Researcher: A phenylalanine on one of the target's helices sits against the nanobody's framework. The target is a STAS/SEC14 domain-containing protein from Plesiocystis pacifica.

Target: MEHRVDLEEGGILHIRVRGTLSPEDVTQIAARMREAFSGGDQRLVLMDQREAEPRFSREARKAIQREAPELVWDRGGLYGLTHFNRMISRVIVGLVGRSKETRFFDTEDEARAWLRAGMAPRDPP

Starting nanobody: QVQLQESGGGLVQPGGSLTLSCAASGYTISNYIMGWFRQAPGKENEGVAAIAWIGGITTYADSVKGRFTISRDNAKDTVYLRMNSLKPEDTAIYYCASIGVSFLSDSDGTYWGQGTQVTVSS

Computed backbone of the complex, before any changes:
């Protein structure tokens, strides 16, 4: 899989998309998200979309609809999309029901700052 | 043989309304994300609104939220952009696009119209 899904030590699930998502990629990403978030309090996703092509086959679109209940997060920060691809990705995020939990940024640093601002405080510094 | 054709552009006063139409011929739009894009002189192309192939899910650029509404009529293979409360900064050429990729073929499923001019001026 050219895509990467890595749970960082800080609790952010880092997803990098390269090219298009196959139906199998959608299924694997959903499974990896479920696994990563099985015990966590906050579900924070950072999505690197700089090399993504959010164009989907009929079967990939079916997979997105099927996996939508498993594609959940408390905050999702997407970055690196062109204006064209951002519009497409907003539609997909809406189809999975995550529009309110998702924001789009130009850079990784902006996305990470927003995700960190959403982390629940546990202890004073 | 496949074609998207925009219509409904024109000159309108600030605060006025227009509805753009985009009719597809040579294919059906039911499986495509449909979108409206615009380009003002000297500016980059901007996504305005998009609508999913199912579920009525829509998205809008922040600059047009609450003023513009995208809709589709798959039976007529037509998508619409209703534009209310128009401002001079909405002046642009508006383009319709159907967005999709057939995984089983190498052809790009993205089709663009030729554009229709919208001018908001007193």
């Amino acid at each position: 899989m050219e895509h990467r899904v890595d749970l960082e030590e800080g609790g952010i699930l880092h997803i990098r998309v390269r090219g298009t998502l196959s139906p199998e990629d959608v299924t694997q990403i959903a499974a990896r998200m479920r696994e990563a978030f099985s015990g966590g309090d906050q579900r924070l996703v950072l999505m690197d979309q700089r090399e993504a092509e959010p164009r989907f086959s009929r079967e990939a679109r079916k997979a997105i609809q099927r996996e939508a209940p498993e594609l959940v997060w408390d905050r999702g920060g997407l970055y690196g999309l062109t204006h064209f691809n951002r519009m497409i990705s907003r539609v997909i995020v809406g189809l999975v029901g995550r529009s309110k939990e998702t924001r789009f940024f130009d850079t990784e640093d902006e996305a990470r700052a927003w995700l960190r601002a959403g982390m629940a405080p546990r202890d004073p510094p | 043989q496949v074609q998207l054709q925009e219509s409904g552009g024109g000159l309108v006063q600030p605060g006025g309304s227009l509805t753009l139409s985009c009719a597809a011929s040579g294919y059906t739009i039911s499986n495509y994300i449909m979108g409206w894009f615009r380009q003002a002189p000297g500016k980059e192309n901007e996504g305005v609104a998009a609508i999913a192939w199912i579920g009525g899910i829509t998205t809008y650029a922040d600059s047009v939220k609450g003023r513009f509404t995208i809709s589709r009529d798959n039976a007529k293979d037509t998508v619409y952009l209703r534009m209310n409360s128009l401002k001079p900064e909405d002046t642009a050429i508006y383009y319709c696009a159907s967005i999709g990729v057939s995984f089983l073929s190498d052809s790009d499923g993205t089709y663009w119209g030729q554009g229709t001019q919208v001018t908001v001026s007193s």

Modeller: That is Phe84, numbering each chain sequentially rather than by an antibody scheme. Every structure and effect here is predicted, with no binding measurements involved. Replacements are always in the binder, and the residues they touch are the target's. The baseline is the best design so far.

Researcher: Ala52 touches Leu95, Ile57 touches Gly94 and Leu95, and Asp108 pairs with Arg55. How do you classify binding with alanine 52 to arginine, isoleucine 57 to alanine and aspartate 108 to arginine?

Modeller: Predicted to decrease greatly, with no reliable pose. Crowding at Leu95 and repulsion from Arg55 are both plausible.

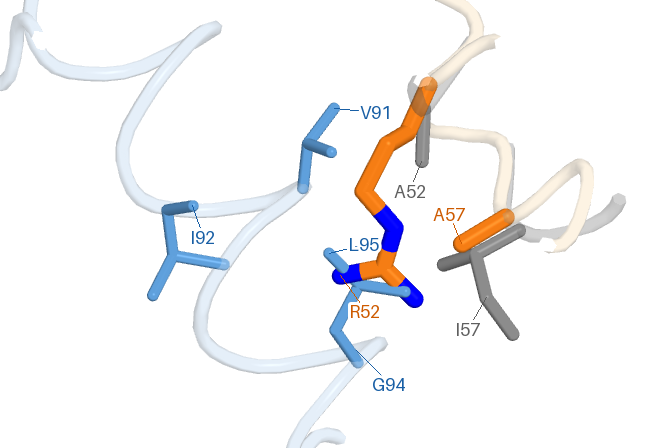
Isoleucine 57 to alanine and alanine 52 to arginine, overlaid on the earlier pose near Gly94 and Leu95, with old side chains gray, new ones orange and target residues blue. Each close-up shows one of several predicted models, with close polar atoms joined by dashes; only those that persist from model to model count as bonds in the text.

Researcher: Gly100 in CDR3 has no steady contact. Does glycine 100 to proline improve binding?

Modeller: No, predicted binding declines. Binder Asn31 and Trp53 lose hydrogen bonds to Arg61 and Gln65, perhaps because proline reshapes this loop.

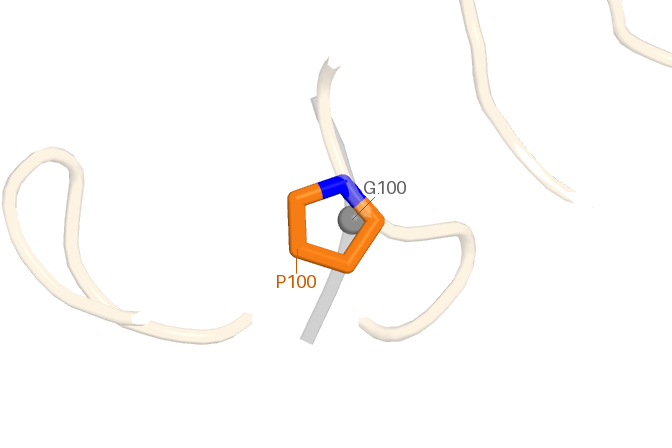
Glycine 100 to proline, with no target residue nearby.

Researcher: Ile57 touches Gly94 and Leu95, while Phe103 and Gly109 lack steady partners. Do isoleucine 57 to tyrosine, phenylalanine 103 to proline and glycine 109 to aspartate make the binder less effective?

Modeller: No, it is predicted to be more effective and becomes the baseline. In a shifted pose, Tyr57 covers Val91 and Gly94, Pro103 grazes Arg58, Lys62 and Gln65, and Asp109 brushes Arg61. An acid may suit that basic patch, but the credit is shared.

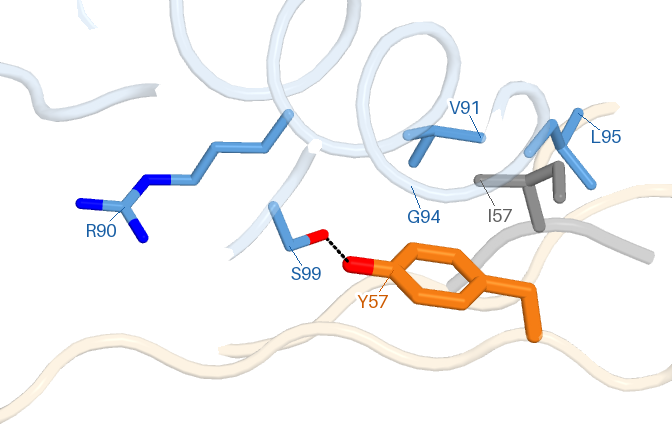
Isoleucine 57 to tyrosine, near Val91, Gly94 and Leu95.

Researcher: Tyr57 covers Val91 and Gly94, Ser107 grazes Arg58, and Asp109 brushes Arg61. Do tyrosine 57 to glutamine, serine 107 to glutamate and aspartate 109 to threonine sacrifice strength?

Modeller: Yes, predicted strength falls sharply. Gln57 trades Val91 for Leu95, and the other two have no steady partner. Losing the ring or the aspartate could explain it.

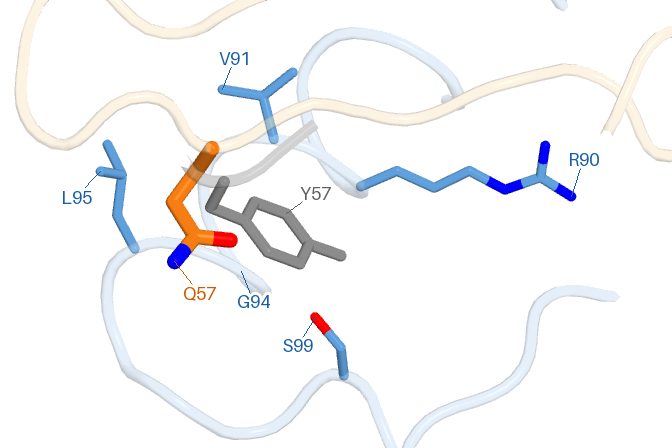
Tyrosine 57 to glutamine, near Val91, Gly94 and Leu95.

Researcher: Ala52 meets Leu95, Ser105 grazes Arg58, and Thr110 rests on Phe84. Is binding preserved with alanine 52 to serine, serine 105 to methionine and threonine 110 to proline?

Modeller: No, it is predicted to be much reduced. No dependable pose emerges, though proline might distort the backbone beside Phe84.

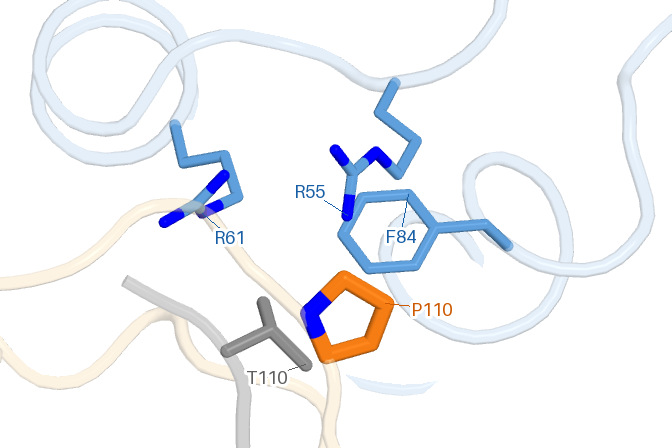
Threonine 110 to proline, near Arg55, Arg61 and Phe84.

Researcher: Ile33 touches Val91, Ile99 touches Arg61, Phe84 and Ile88, and Asp108 meets Arg58 and Arg61. Is complex formation favoured by isoleucine 33 to valine, isoleucine 99 to serine and aspartate 108 to serine?

Modeller: Strongly disfavoured, in the prediction. Val33 reaches Ile88 and Val91, Ser99 loses Arg61, and Ser108 moves to Arg55. Shedding hydrophobic bulk and negative charge probably suits this site poorly.

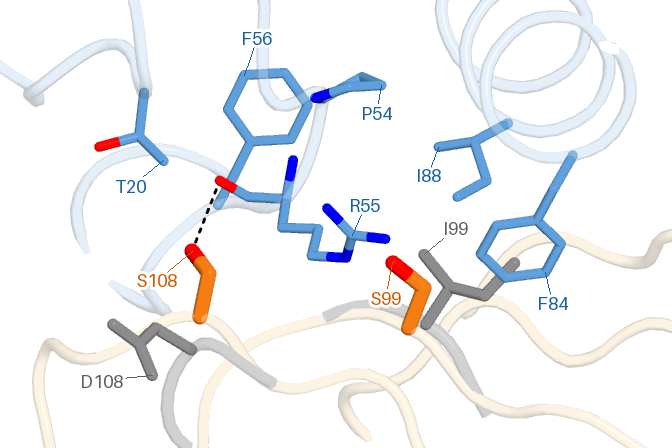
Isoleucine 99 to serine and aspartate 108 to serine, near Arg55, Phe84 and Ile88.

Researcher: Ala52 lies against Leu95. How do you classify alanine 52 to serine alone?

Modeller: Predicted binding decreases. Ser52 still touches Leu95, but the binder's framework loses His83. A hydroxyl probably fits badly against leucine.

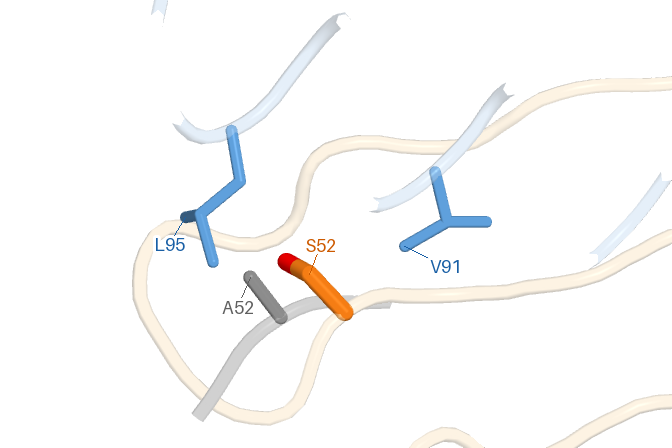
Alanine 52 to serine, near Val91 and Leu95.

Researcher: Thr59 touches Arg90, Val101 touches Arg61 and Gln65, and Asp108 meets Arg58 and Arg61. Do threonine 59 to glycine, valine 101 to threonine and aspartate 108 to proline improve on the baseline?

Modeller: No, computed binding declines. Gly59 only skims its helix, Thr101 bonds backbone to backbone with Phe56, and Pro108 moves to Arg55. CDR3 appears drawn away from Arg61.

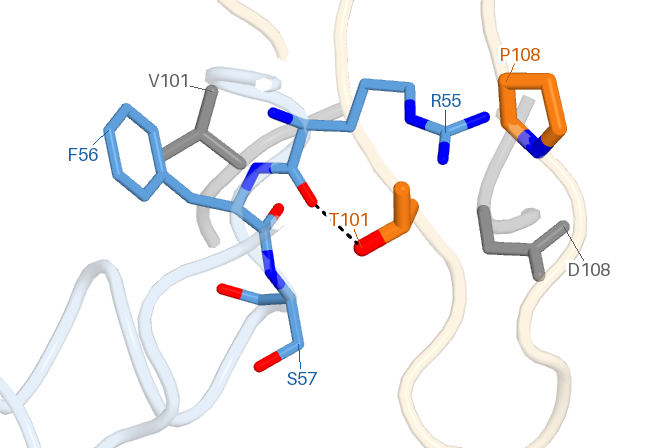
Valine 101 to threonine and aspartate 108 to proline, near Arg55, Phe56 and Ser57.

Researcher: Leu104 has no steady partner, while Ser105 and Ser107 graze Arg58. Do leucine 104 to aspartate, serine 105 to valine and serine 107 to proline make the binder less effective?

Modeller: Yes, it is predicted to be less effective. None holds a contact and the pose moves. The serines may support the loop's shape.

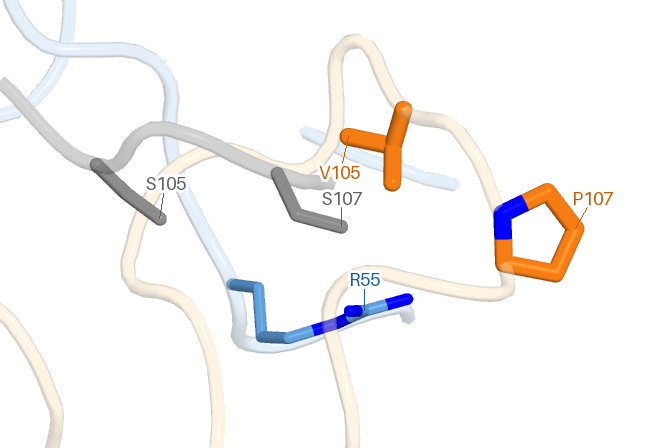
Serine 107 to proline and serine 105 to valine, near Arg55.

Researcher: Tyr57 covers Val91 and Gly94, Pro103 grazes Arg58, Lys62 and Gln65, and Ser107 grazes Arg58. Do tyrosine 57 to leucine, proline 103 to phenylalanine and serine 107 to aspartate sacrifice strength?

Modeller: Yes, a great deal of predicted strength. Asp107 gains a backbone bond to Arg58, but Leu57 leaves Val91 and Phe103 only skims Arg58. Either ring's removal may be responsible.

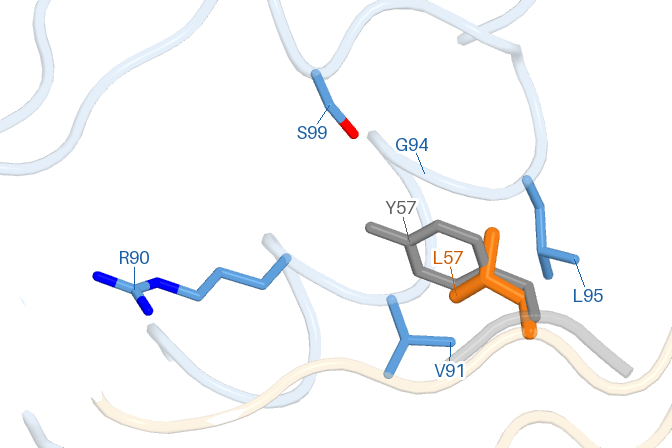
Tyrosine 57 to leucine, near Val91, Gly94 and Leu95.

Researcher: Is binding preserved with only tyrosine 57 to lysine, at that Val91 and Gly94 contact?

Modeller: No, modelled binding drops steeply. Lys57 touches only Leu95. A flat ring probably covers the helix at Gly94 better than a flexible, charged chain.

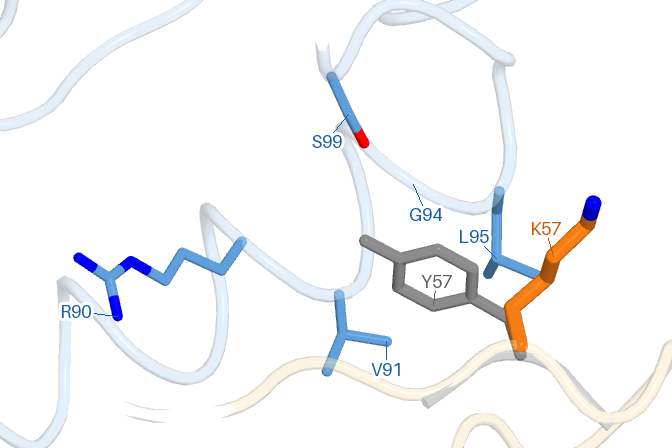
Tyrosine 57 to lysine, near Val91, Gly94 and Leu95.

Researcher: Leu104 has no steady contact. Is complex formation favoured by leucine 104 to glutamate?

Modeller: Favoured, as predicted, so this mutant becomes the baseline. Glu104 has no steady partner either, but binder Asp108 and Thr110 gain hydrogen bonds to Arg58 and Arg61. Longer-range attraction to the basic patch may help.

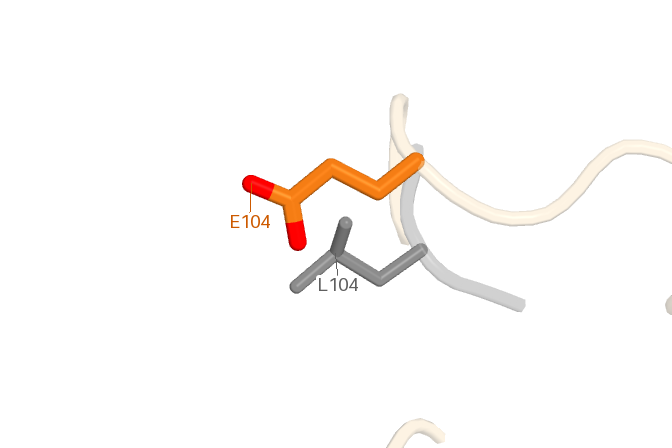
Leucine 104 to glutamate, with no target residue nearby.

Researcher: Asp109 just brushes Arg61. How do you classify aspartate 109 to threonine?

Modeller: Predicted binding decreases greatly. Thr109 has no steady contact, the pose shifts, and the framework loses His83. The charge probably matters more than that light touch suggests.

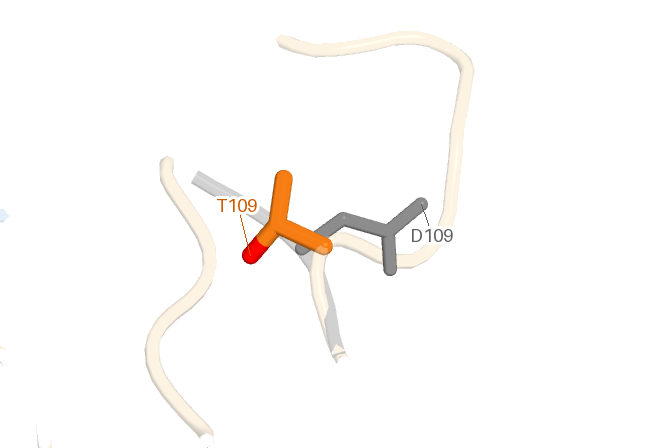
Aspartate 109 to threonine, with no target residue nearby.

Researcher: Thr28 has no partner, Ile54 touches Leu95, and Thr110 meets Phe84 and bonds to Arg61. Do threonine 28 to serine, isoleucine 54 to methionine and threonine 110 to isoleucine improve binding?

Modeller: No, predicted binding declines sharply. Ser28 stays free, Met54 leaves Leu95, and Ile110 keeps both partners without the hydrogen bond. Lost Leu95 packing is one possible cause.

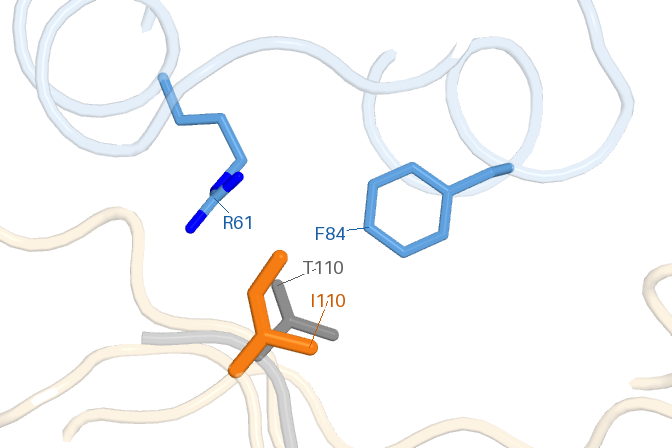
Threonine 110 to isoleucine, near Arg61 and Phe84.

Researcher: Thr59 touches Arg90, Gly100's backbone bonds to Arg61, and Ser107 grazes Arg58. Do threonine 59 to serine, glycine 100 to leucine and serine 107 to threonine make the binder less effective?

Modeller: Yes, far less effective in the model. Ser59 adds Met87 and Thr107 loses contact. Leu100 lies against Arg61, Lys62 and Gln65 without the bond, perhaps too bulky for that polar patch.

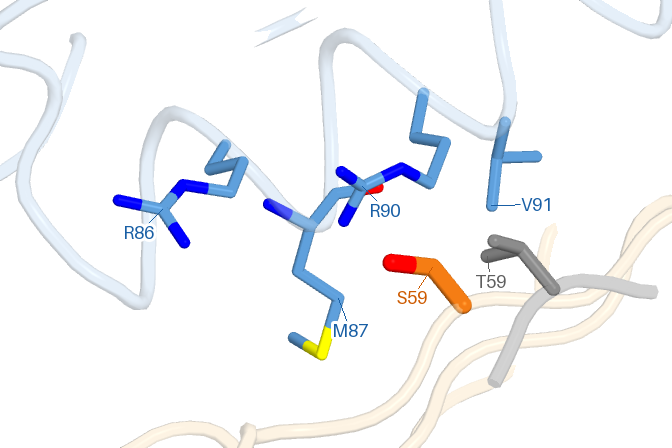
Threonine 59 to serine, near Met87 and Arg90.

Researcher: Ile33 touches Ile88 and Val91, Gly35 skims Met87, and Pro103 rests on Gln65. Do isoleucine 33 to threonine, glycine 35 to tryptophan and proline 103 to lysine sacrifice strength?

Modeller: Yes, the predicted loss is large. Thr33 keeps only Val91 and Lys103 loses contact. Trp35 reaches Met87, Ile88 and Val91, but seems to displace binder Phe37 and Ala50 from Met87.

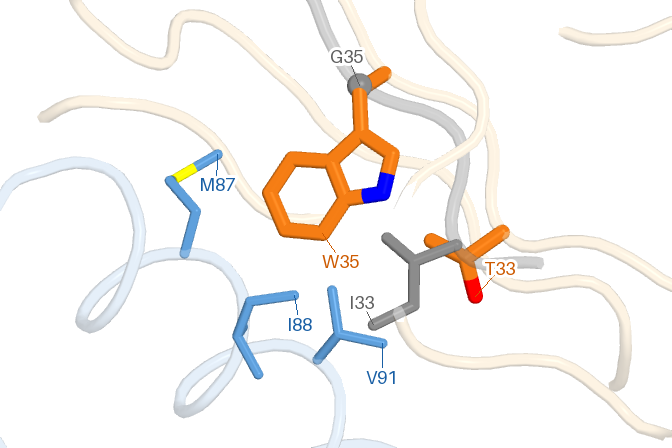
Glycine 35 to tryptophan and isoleucine 33 to threonine, near Met87, Ile88 and Val91.

Researcher: Thr59 touches Arg90, Gly100 bonds to Arg61, and Thr110 meets Arg61 and Phe84. Is binding preserved with threonine 59 to alanine, glycine 100 to proline and threonine 110 to isoleucine?

Modeller: Preserved and improved, by prediction, making this the baseline. Ala59 keeps Arg90, Pro100 brushes Arg61, and Ile110 rests on Pro54 and Phe84. Binder Ile33 and Val101 reach Ile92, suggesting better hydrophobic packing. Both Pro100 and Ile110 appear in earlier weaker mutants, so context evidently matters.

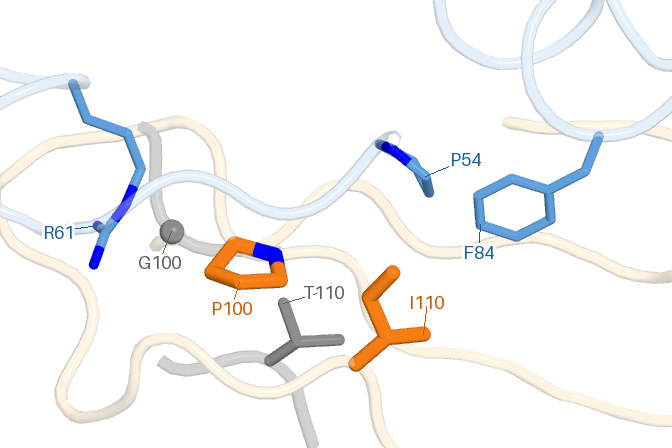
Threonine 110 to isoleucine and glycine 100 to proline, near Pro54, Arg61 and Phe84.

Researcher: Ser102 bonds to Arg61, Ser105 to Arg58 and Arg61, and Asp106 grazes Arg58. Is complex formation favoured by serine 102 to alanine, serine 105 to glycine and aspartate 106 to asparagine?

Modeller: It is predicted to be strongly disfavoured. Ala102 only skims Gln65, and the others lose contact. Removing those hydrogen bonds and an acid probably loosens the loop from the arginines.

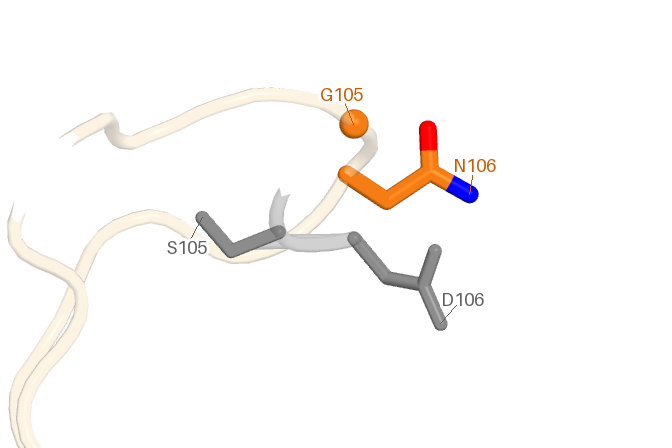
Serine 105 to glycine and aspartate 106 to asparagine, with no target residue nearby.

Researcher: Which design is best overall, and what does this target want?

Modeller: The one carrying Tyr57, Ala59, Pro100, Pro103, Glu104, Asp109 and Ile110, with a confident modelled interface and far better predicted binding than the start.

Final nanobody: QVQLQESGGGLVQPGGSLTLSCAASGYTISNYIMGWFRQAPGKENEGVAAIAWIGGYTAYADSVKGRFTISRDNAKDTVYLRMNSLKPEDTAIYYCASIPVSPESDSDDIYWGQGTQVTVSS

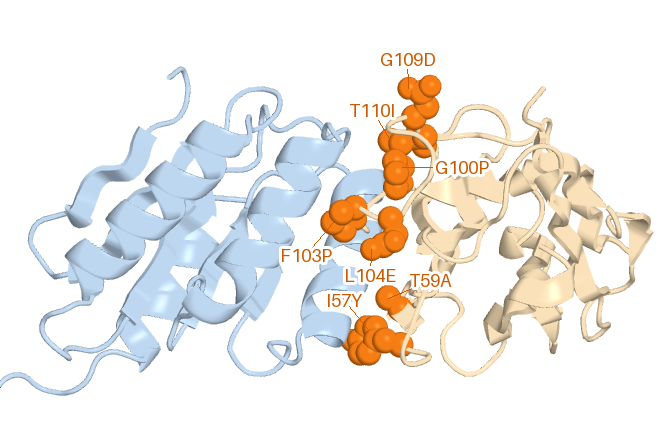
The final complex, with the target pale blue, the binder pale orange and changed side chains as orange spheres.

Modeller: The predictions favour hydrophobic cover for the target's Phe84, Met87, Ile88, Val91, Ile92 and Leu95, supplied by binder Ile33, Phe37, Ala50, Ala52, Trp53, Ile99, Val101, Ile110 and Trp112, with Tyr57's ring over Gly94. Against the target's Arg55, Arg58 and Arg61, they favour an acidic, hydrogen-bonding CDR3: Asp109 pairs with Arg55, Asp108 with Arg61, the serines at 102, 105 and 107 add hydrogen bonds, and Glu104 seems to help indirectly. They disfavour serine at binder position 52, lysine at 57 and threonine at 109. Less certainly, since these come in combinations, they argue against bulk at 35 and against stripping the loop of its serines or Asp108.